A minibinder against a clostridial PTS sorbose subfamily IIB component

The starting design is a helical minibinder of 77 residues that lays its first helix, and the loop leading into it, against the IIB component of a sorbose subfamily PTS system from Clostridia. All the structures and binding outcomes described here are computed predictions, not measurements.

Target sequence: MPITLVRVDDRVIHGQIVTRWAREKKCDEIIAVDDKIASDKVLSMVMKNAAPPGIKSSIYTIKDAIPKIIEARDSQKNYFIIVKTPITLLKLIEGGCDFIKEVIYGPSSARPNTVNVAPNASLTYEEIEACEQLHNWGVDITFQLVPDSKMYRWSDIREEFVKK

Starting binder sequence: SFNPDFDPYEVMHVAEFLYKKFIIEGTGTPEEYELARDVVEFVSENRDYLKEWFKDDKESYDELMSDYEELKKEVNR

Co-folded model of the target and the binder:
Amino acid sequence: MPITLVRVDDRVIHGQIVTRWAREKKCDEIIAVDDKIASDKVLSMVMKNAAPPGIKSSIYTIKDAIPKIIEARDSQKNYFIIVKTPITLLKLIEGGCDFIKEVIYGPSSARPNTVNVAPNASLTYEEIEACEQLHNWGVDITFQLVPDSKMYRWSDIREEFVKK
Amino acid sequence: SFNPDFDPYEVMHVAEFLYKKFIIEGTGTPEEYELARDVVEFVSENRDYLKEWFKDDKESYDELMSDYEELKKEVNR
Repeated sequence: MPITLVRVDDRVIHGQIVTRWAREKKCDEIIAVDDKIASDKVLSMVMKNAAPPGIKSSIYTIKDAIPKIIEARDSQKNYFIIVKTPITLLKLIEGGCDFIKEVIYGPSSARPNTVNVAPNASLTYEEIEACEQLHNWGVDITFQLVPDSKMYRWSDIREEFVKK
Repeated sequence: SFNPDFDPYEVMHVAEFLYKKFIIEGTGTPEEYELARDVVEFVSENRDYLKEWFKDDKESYDELMSDYEELKKEVNR
């Protein structure tokens, strides 16, 4: 499968973390997706330069990312897809990237209006609802910091956080 | 130019990029120097907000503040 990692990370491209994951999963290129970052000249320049040597990084809006991710699916190269929130994944899947079936959820900082759902993972209600919708679509969500760390599956923990 | 709508993680990434350009590589451009001045001003004026934002992510806070302190020296020399 050419898309070897789909990851949620509120830092997006974090060089040391990319290096750690690239030891476990082949990666030639990163497709990062975020409307705000892609639309800002400074942030997009910064993100394009954030990947470690030997890995090309690109940053797209959701609209522009969809055809790029579909091309990546059929590519001879290996790709990481990185998004800042699970809400972006919902929109990518709705837009045609419905072959995404497995997601690694990286660390997410506590912020106003967040709930701690797993170690180092604090989500807003909107993010929790996004995880639940992804789950209902058959997407396997695993909270995991780095490749060898303990895994927490959304399917195992979700009932405590989903409202009636 | 510097966007006031950047969240603190985005500010941290800009600061890290500028630290690399000016402190590590020595390849910063005049436009990037102006951006560094903007970042230094923003961090200096918003320390309490940034500390609260990163209260459960001390590593990121320390990284931002370390890069900020080095950039501050660069822009104030």

The target offers a largely hydrophobic helical surface, from Val42 to Asn49, bordered by polar and charged loops. Binder Phe6, Val14, Phe17 and Leu35 rest on that surface, while Tyr9 and His13 face the loop bearing target Arg11. Binder Asp7 and Glu10 pair with target lysines. Each trial is compared with the best design so far, which I call the reference.

The first trial is D7E, in the binder's leading loop, where Asp7 forms a salt bridge with target Lys84. The binder with D7E should bind about as avidly as the reference. Glu7 makes the same bridge, so the extra length seems to add little, and binder Asn3 loses its hydrogen bond to target Asp40. Asp7 stays.

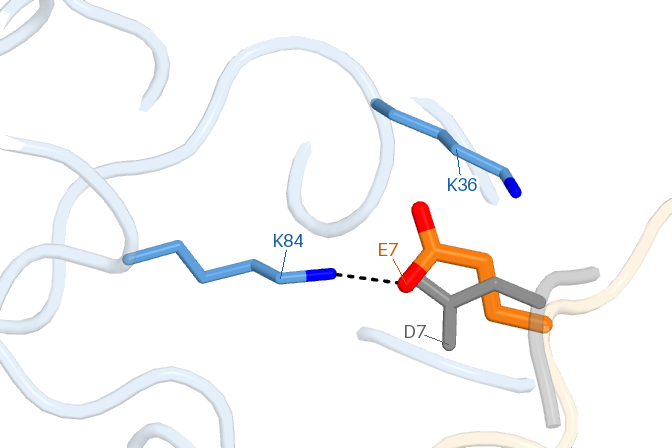
D7E beside target Lys36 and Lys84, with the old side chain gray, the new one orange and target residues blue. These views use one predicted model apiece and draw its polar contacts as dashes; the discussion ignores those that don't recur across predictions.

Trial 2, D56P, changes a binder loop residue that only grazes target Ala110. It likely leaves complex formation unaffected. Proline brushes target Ser109 instead, and the position is probably too peripheral to matter much. The mutation is not kept.

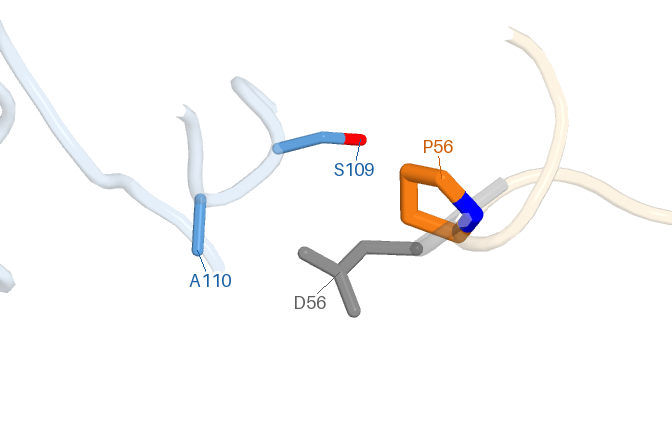
D56P with target Ser109 and Ala110.

Trial 3 combines E10W and M12V in the first helix. Glu10 bridges to target Lys36 and Lys84 and lies against Leu43, though it also sits near the like charge of Asp34. Met12 hardly reaches target Arg11. Under this variant, interaction is predicted to be strongly disfavoured. No reliable pose emerges, so there are no new contacts to read. Tryptophan may crowd the lysines and valine is a poorer helix former, but either could be responsible, and both are dropped.

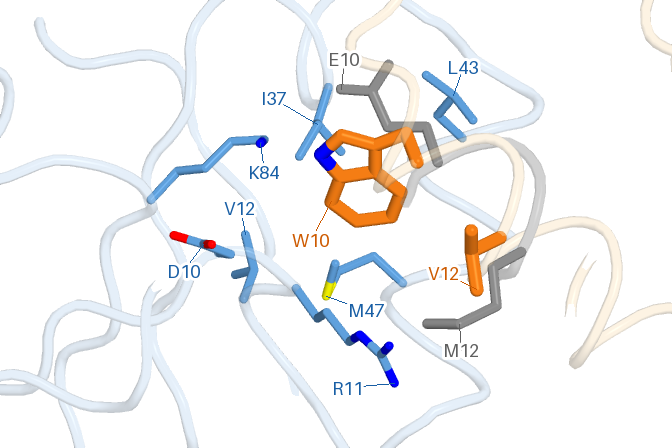
E10W and M12V with target residues including Arg11, Leu43 and Lys84.

Trial 4 pairs E10D, shortening that same glutamate, with L35V in the second helix, where leucine touches target Val42. The predicted outcome is a large loss of affinity, again without a trustworthy pose. Both side chains lose reach, which might loosen the fit, and neither is retained.

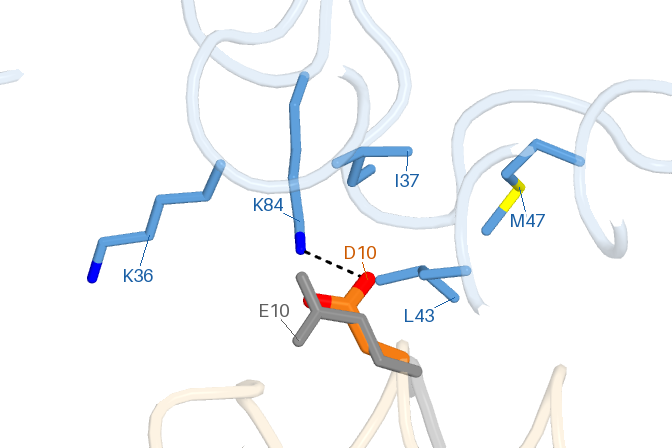
E10D with target residues including Lys36, Leu43 and Lys84.

Trial 5 is M12D alone, placing an acid where methionine skims target Arg11. With M12D, predicted binding holds steady. Asp12 forms a salt bridge with Arg11, and binder His13 gains a hydrogen bond to the backbone of target Ile13. An exposed ion pair may only repay the cost of shedding water. Met12 stays.

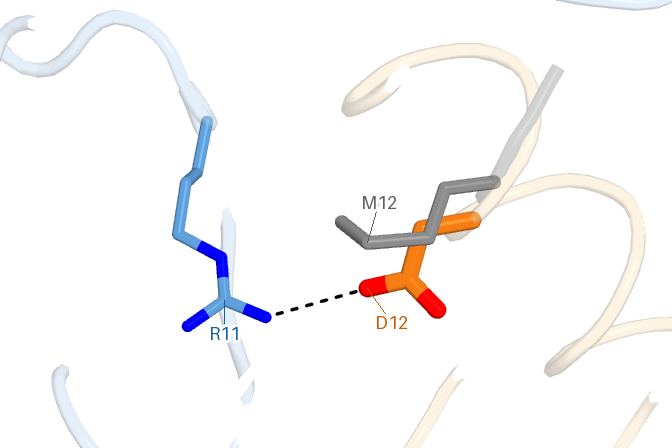
M12D beside target Arg11.

Trial 6 makes D5E and M12Y. Loop residue Asp5 has a backbone hydrogen bond with target Lys36, and Met12 has its glancing contact with Arg11. Carrying both, the modelled complex appears far less stable than the reference. The binder cannot be placed with confidence, so the cause is unresolved, and the pair is set aside.

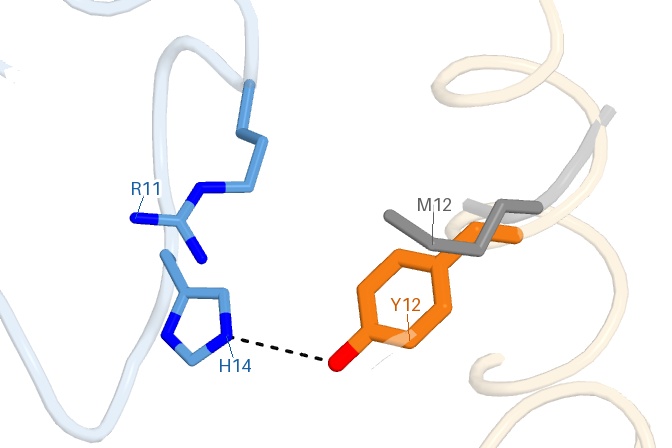
M12Y with target Arg11 and His14.

In trial 7, E10D at the lysine-facing position comes with W53Y in the second helix, where tryptophan just reaches target Arg111. This binder should bind less avidly than the reference. Asp10 keeps both salt bridges and the Leu43 contact, and Tyr53 settles against Arg111, but binder Phe6 slips off target Val42. That lost packing could contribute, although neither mutation is isolated. Both are discarded.

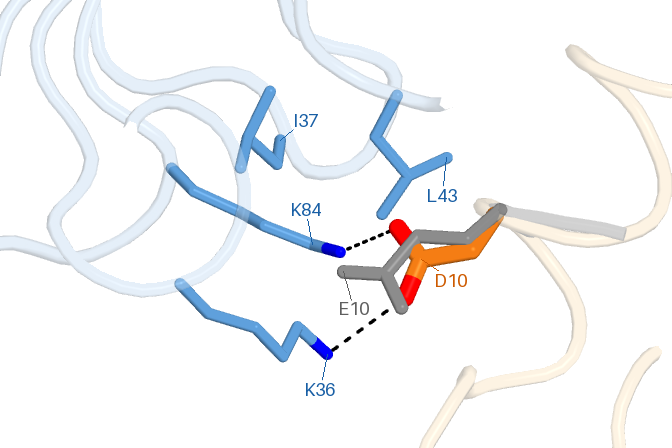
E10D with target Lys36, Ile37, Leu43 and Lys84.

Trial 8 brings F6Y and H13Q. Phe6, in the leading loop, lies on target Asp40, Val42 and Leu43. His13, in the first helix, hydrogen bonds to the backbone of target Arg11 and contacts Arg11 and Met47. The pair likely favors complex formation. Tyr6 hydrogen bonds to Asp40, which binder Asn3 releases, and keeps Leu43 but not Val42. Gln13 bonds to the backbone of both Arg11 and Ile13, and binder Glu16 picks up a salt bridge with Arg11. Each new side chain plausibly suits the polar edge it faces, though the credit cannot be divided. This becomes the reference.

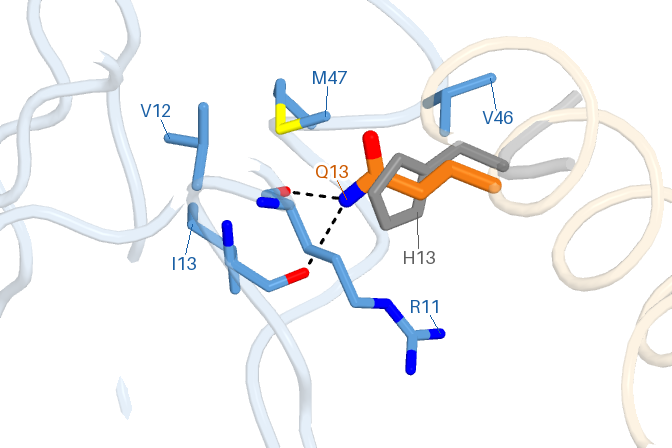
H13Q with target residues including Arg11, Ile13 and Met47.

Trial 9, Y6I with Q13I, replaces the tyrosine bonded to target Asp40 and the glutamine bonded to the target backbone. Interaction is expected to be strongly disfavoured. Ile6 makes only faint contact with target Lys36 and Leu43, while binder Ile13 rests on Arg11 and Met47 without hydrogen bonding. Hydrophobic contact seems a poor substitute for those polar bonds, and the reference stands.

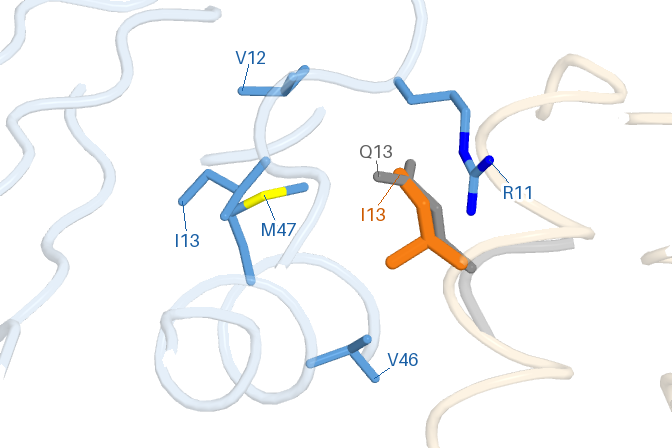
Q13I with target residues including Arg11, Ile13 and Met47.

Trial 10 makes Y9F and F17L in the first helix. Tyr9 lies against target Asp10, Arg11 and Ser109, hydrogen bonding to the serine, and Phe17 covers Met45, Val46 and Asn49. The prediction is essentially no change in affinity. Both replacements keep their packing partners, although the Ser109 bond goes. Target Arg11 gains a hydrogen bond from binder Ser60 while losing its bridge to Glu16 and its packing with Gln13. Barring compensation, neither the hydroxyl at 9 nor the ring at 17 looks essential. Neither mutation is adopted.

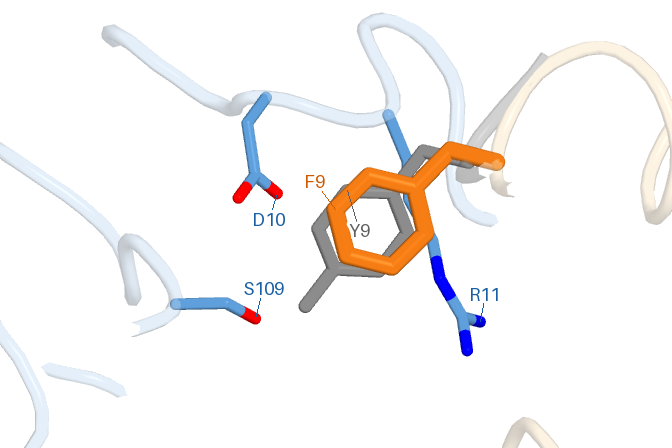
Y9F with target Asp10, Arg11 and Ser109.

Trial 11 is E63M, in the third helix, where glutamate forms a salt bridge with target Arg11. With E63M, computed binding is about unchanged. Methionine finds no lasting contact, suggesting that the bridge is worth little, perhaps because Arg11 has other partners nearby. Glu63 stays.

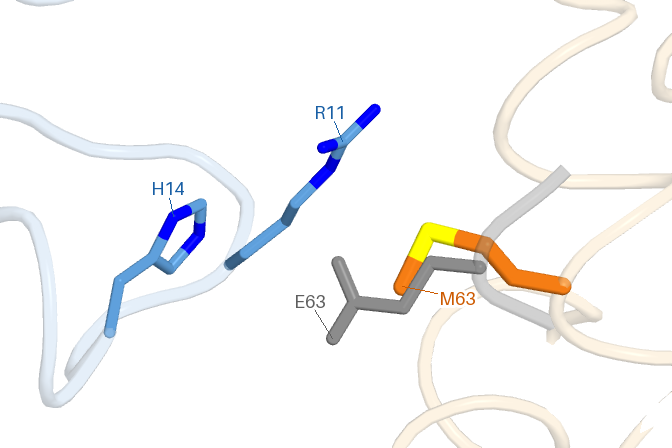
E63M with target Arg11 and His14.

Trial 12, V14A, trims the first-helix residue that sits on target Val42. Carrying V14A, the predicted complex appears much less stable. Alanine loses Val42 and scarcely reaches Val46. With nothing else mutated, this is good evidence that the position needs hydrophobic bulk against the target helix. Val14 stays.

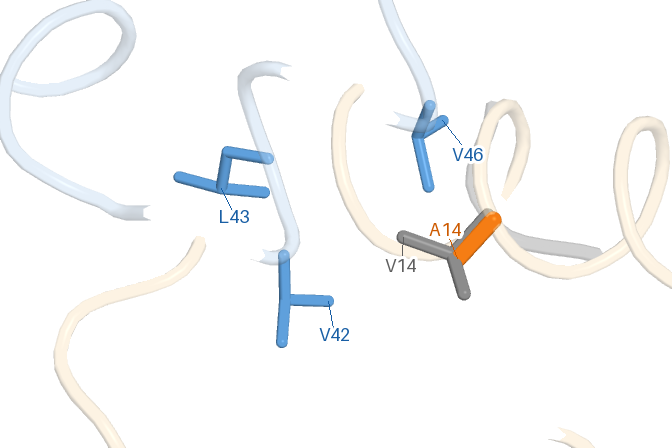
V14A with target Val42, Leu43 and Val46.

Trial 13 introduces E10K and Q13R, replacing the glutamate paired with target Lys36 and Lys84 and the glutamine that holds the target backbone. This binder should bind less avidly than the reference. Lys10 keeps Leu43 but loses the bridges, while Arg13 preserves the backbone bonds. Binder Asp7 also loses its bridge to Lys84, and Tyr9 loses its hold on target Asp10 and its bond to Ser109. Added positive charge near the target's lysines and Arg11 is a plausible cause. Both mutations are dropped.

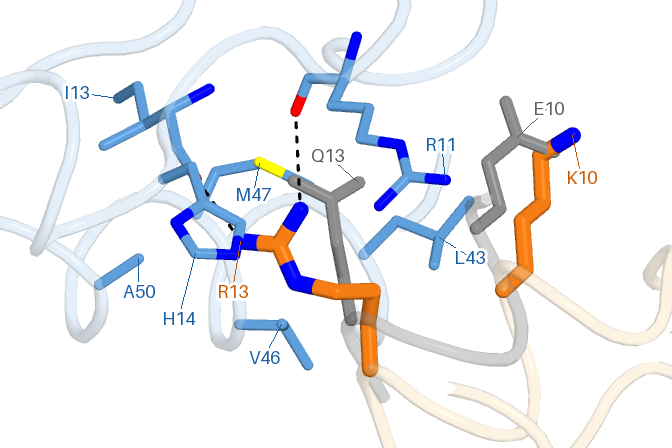
Q13R and E10K with target residues including Arg11, Ile13 and Leu43.

Trial 14 combines E10Q, at the glutamate bridging target Lys36 and Lys84, with V14I, at the valine on target Val42. Together they likely favor complex formation. Gln10 gives up the bridges but keeps Leu43, and Ile14 spans Val42, Leu43 and Val46. Binder Tyr6 now reaches Val42, and Glu31 pairs with target Lys41. Meanwhile, Tyr9 loses target Asp10 and its Ser109 bond, and Met12 leaves Arg11. Fuller hydrophobic packing would fit the V14A result, but the contribution of Gln10 cannot be separated out. Both mutations enter the reference.

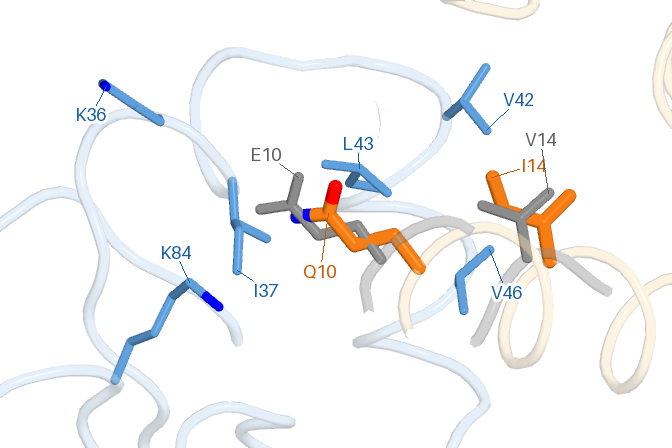
E10Q and V14I with target residues including Val42, Leu43, Val46 and Lys84.

Trial 15 makes D7E in this background, where Asp7 is only marginally in touch with target Lys84. Under D7E, interaction is predicted to be favoured. Glu7 restores the salt bridge. In trial 1 aspartate already made that bridge and Glu10 also served the lysine, which may be why the extra reach pays only now. Glu7 is carried forward.

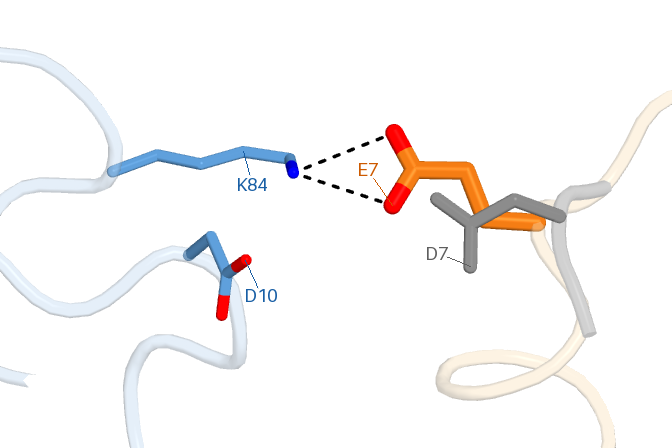
D7E with target Asp10 and Lys84.

Trial 16 makes Y6N and E7M. Tyr6 bonds to target Asp40 and lies over Val42 and Leu43, and Glu7 pairs with Lys84. The predicted outcome is a large loss of affinity, with no dependable pose. Removing the ring and the charge together probably unmoors the leading loop, so the reference stands.

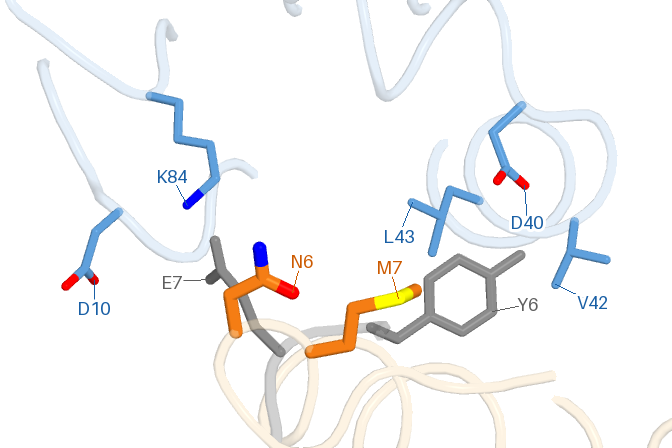
Y6N and E7M, laid onto the earlier design's pose, with target residues including Asp40, Val42, Leu43 and Lys84.

Trial 17 pairs Q13F with E59I. Gln13 bonds to the backbone of target Arg11 and Ile13, whereas Glu59, in the third helix, has no persistent target contact. With these mutations, predicted binding weakens. Phe13 leans on target Arg11 and His14, and Ile59 remains out of contact. Binder Tyr6 loses Val42, while Tyr9 trades its hydrogen bond to Arg11 for one to the Asp10 backbone and contacts Lys84. Losing the glutamine's bonds is the likelier cause, though unproven. Neither mutation is kept.

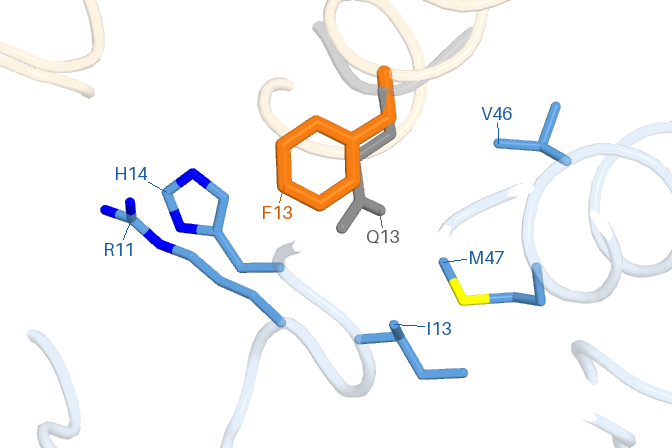
Q13F with target residues including Arg11, Ile13 and His14.

The best design is therefore the one from trial 15, carrying F6Y, D7E, E10Q, H13Q and V14I. Its interface is confidently modelled, and it is predicted to bind far better than the start.

Final binder sequence: SFNPDYEPYQVMQIAEFLYKKFIIEGTGTPEEYELARDVVEFVSENRDYLKEWFKDDKESYDELMSDYEELKKEVNR

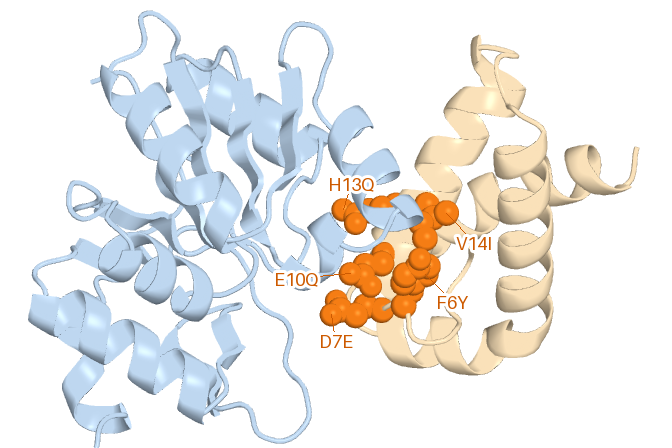
The final complex, with the target pale blue, the binder pale orange and the side chains that differ from the start as orange spheres.

The predictions favor a binder that covers the target's hydrophobic helix and meets its edges with polar groups. Binder position 14 needs bulk, with isoleucine in the best design spanning target Val42, Leu43 and Val46. Phe17 and Leu35 extend that cover, and leucine seems acceptable at 17. At the edges, the favored arrangement is tyrosine at 6, bonding to target Asp40 while packing on the helix, glutamate at 7, reaching Lys84, and glutamine at 13, holding the backbone of Arg11 and Ile13. Position 10 can be a neutral glutamine against Leu43, at least alongside Ile14. Binder Tyr9 and Asp57 also engage Arg11, although adding or removing other salt bridges to that arginine makes little predicted difference.

The clearest thing to avoid is shrinking position 14 to alanine. On the less direct evidence of paired mutations, the predictions also argue against losing the ring at 6, placing hydrophobic residues at 13, using tryptophan or aspartate at 10, and adding positive charge opposite the target's lysines and Arg11.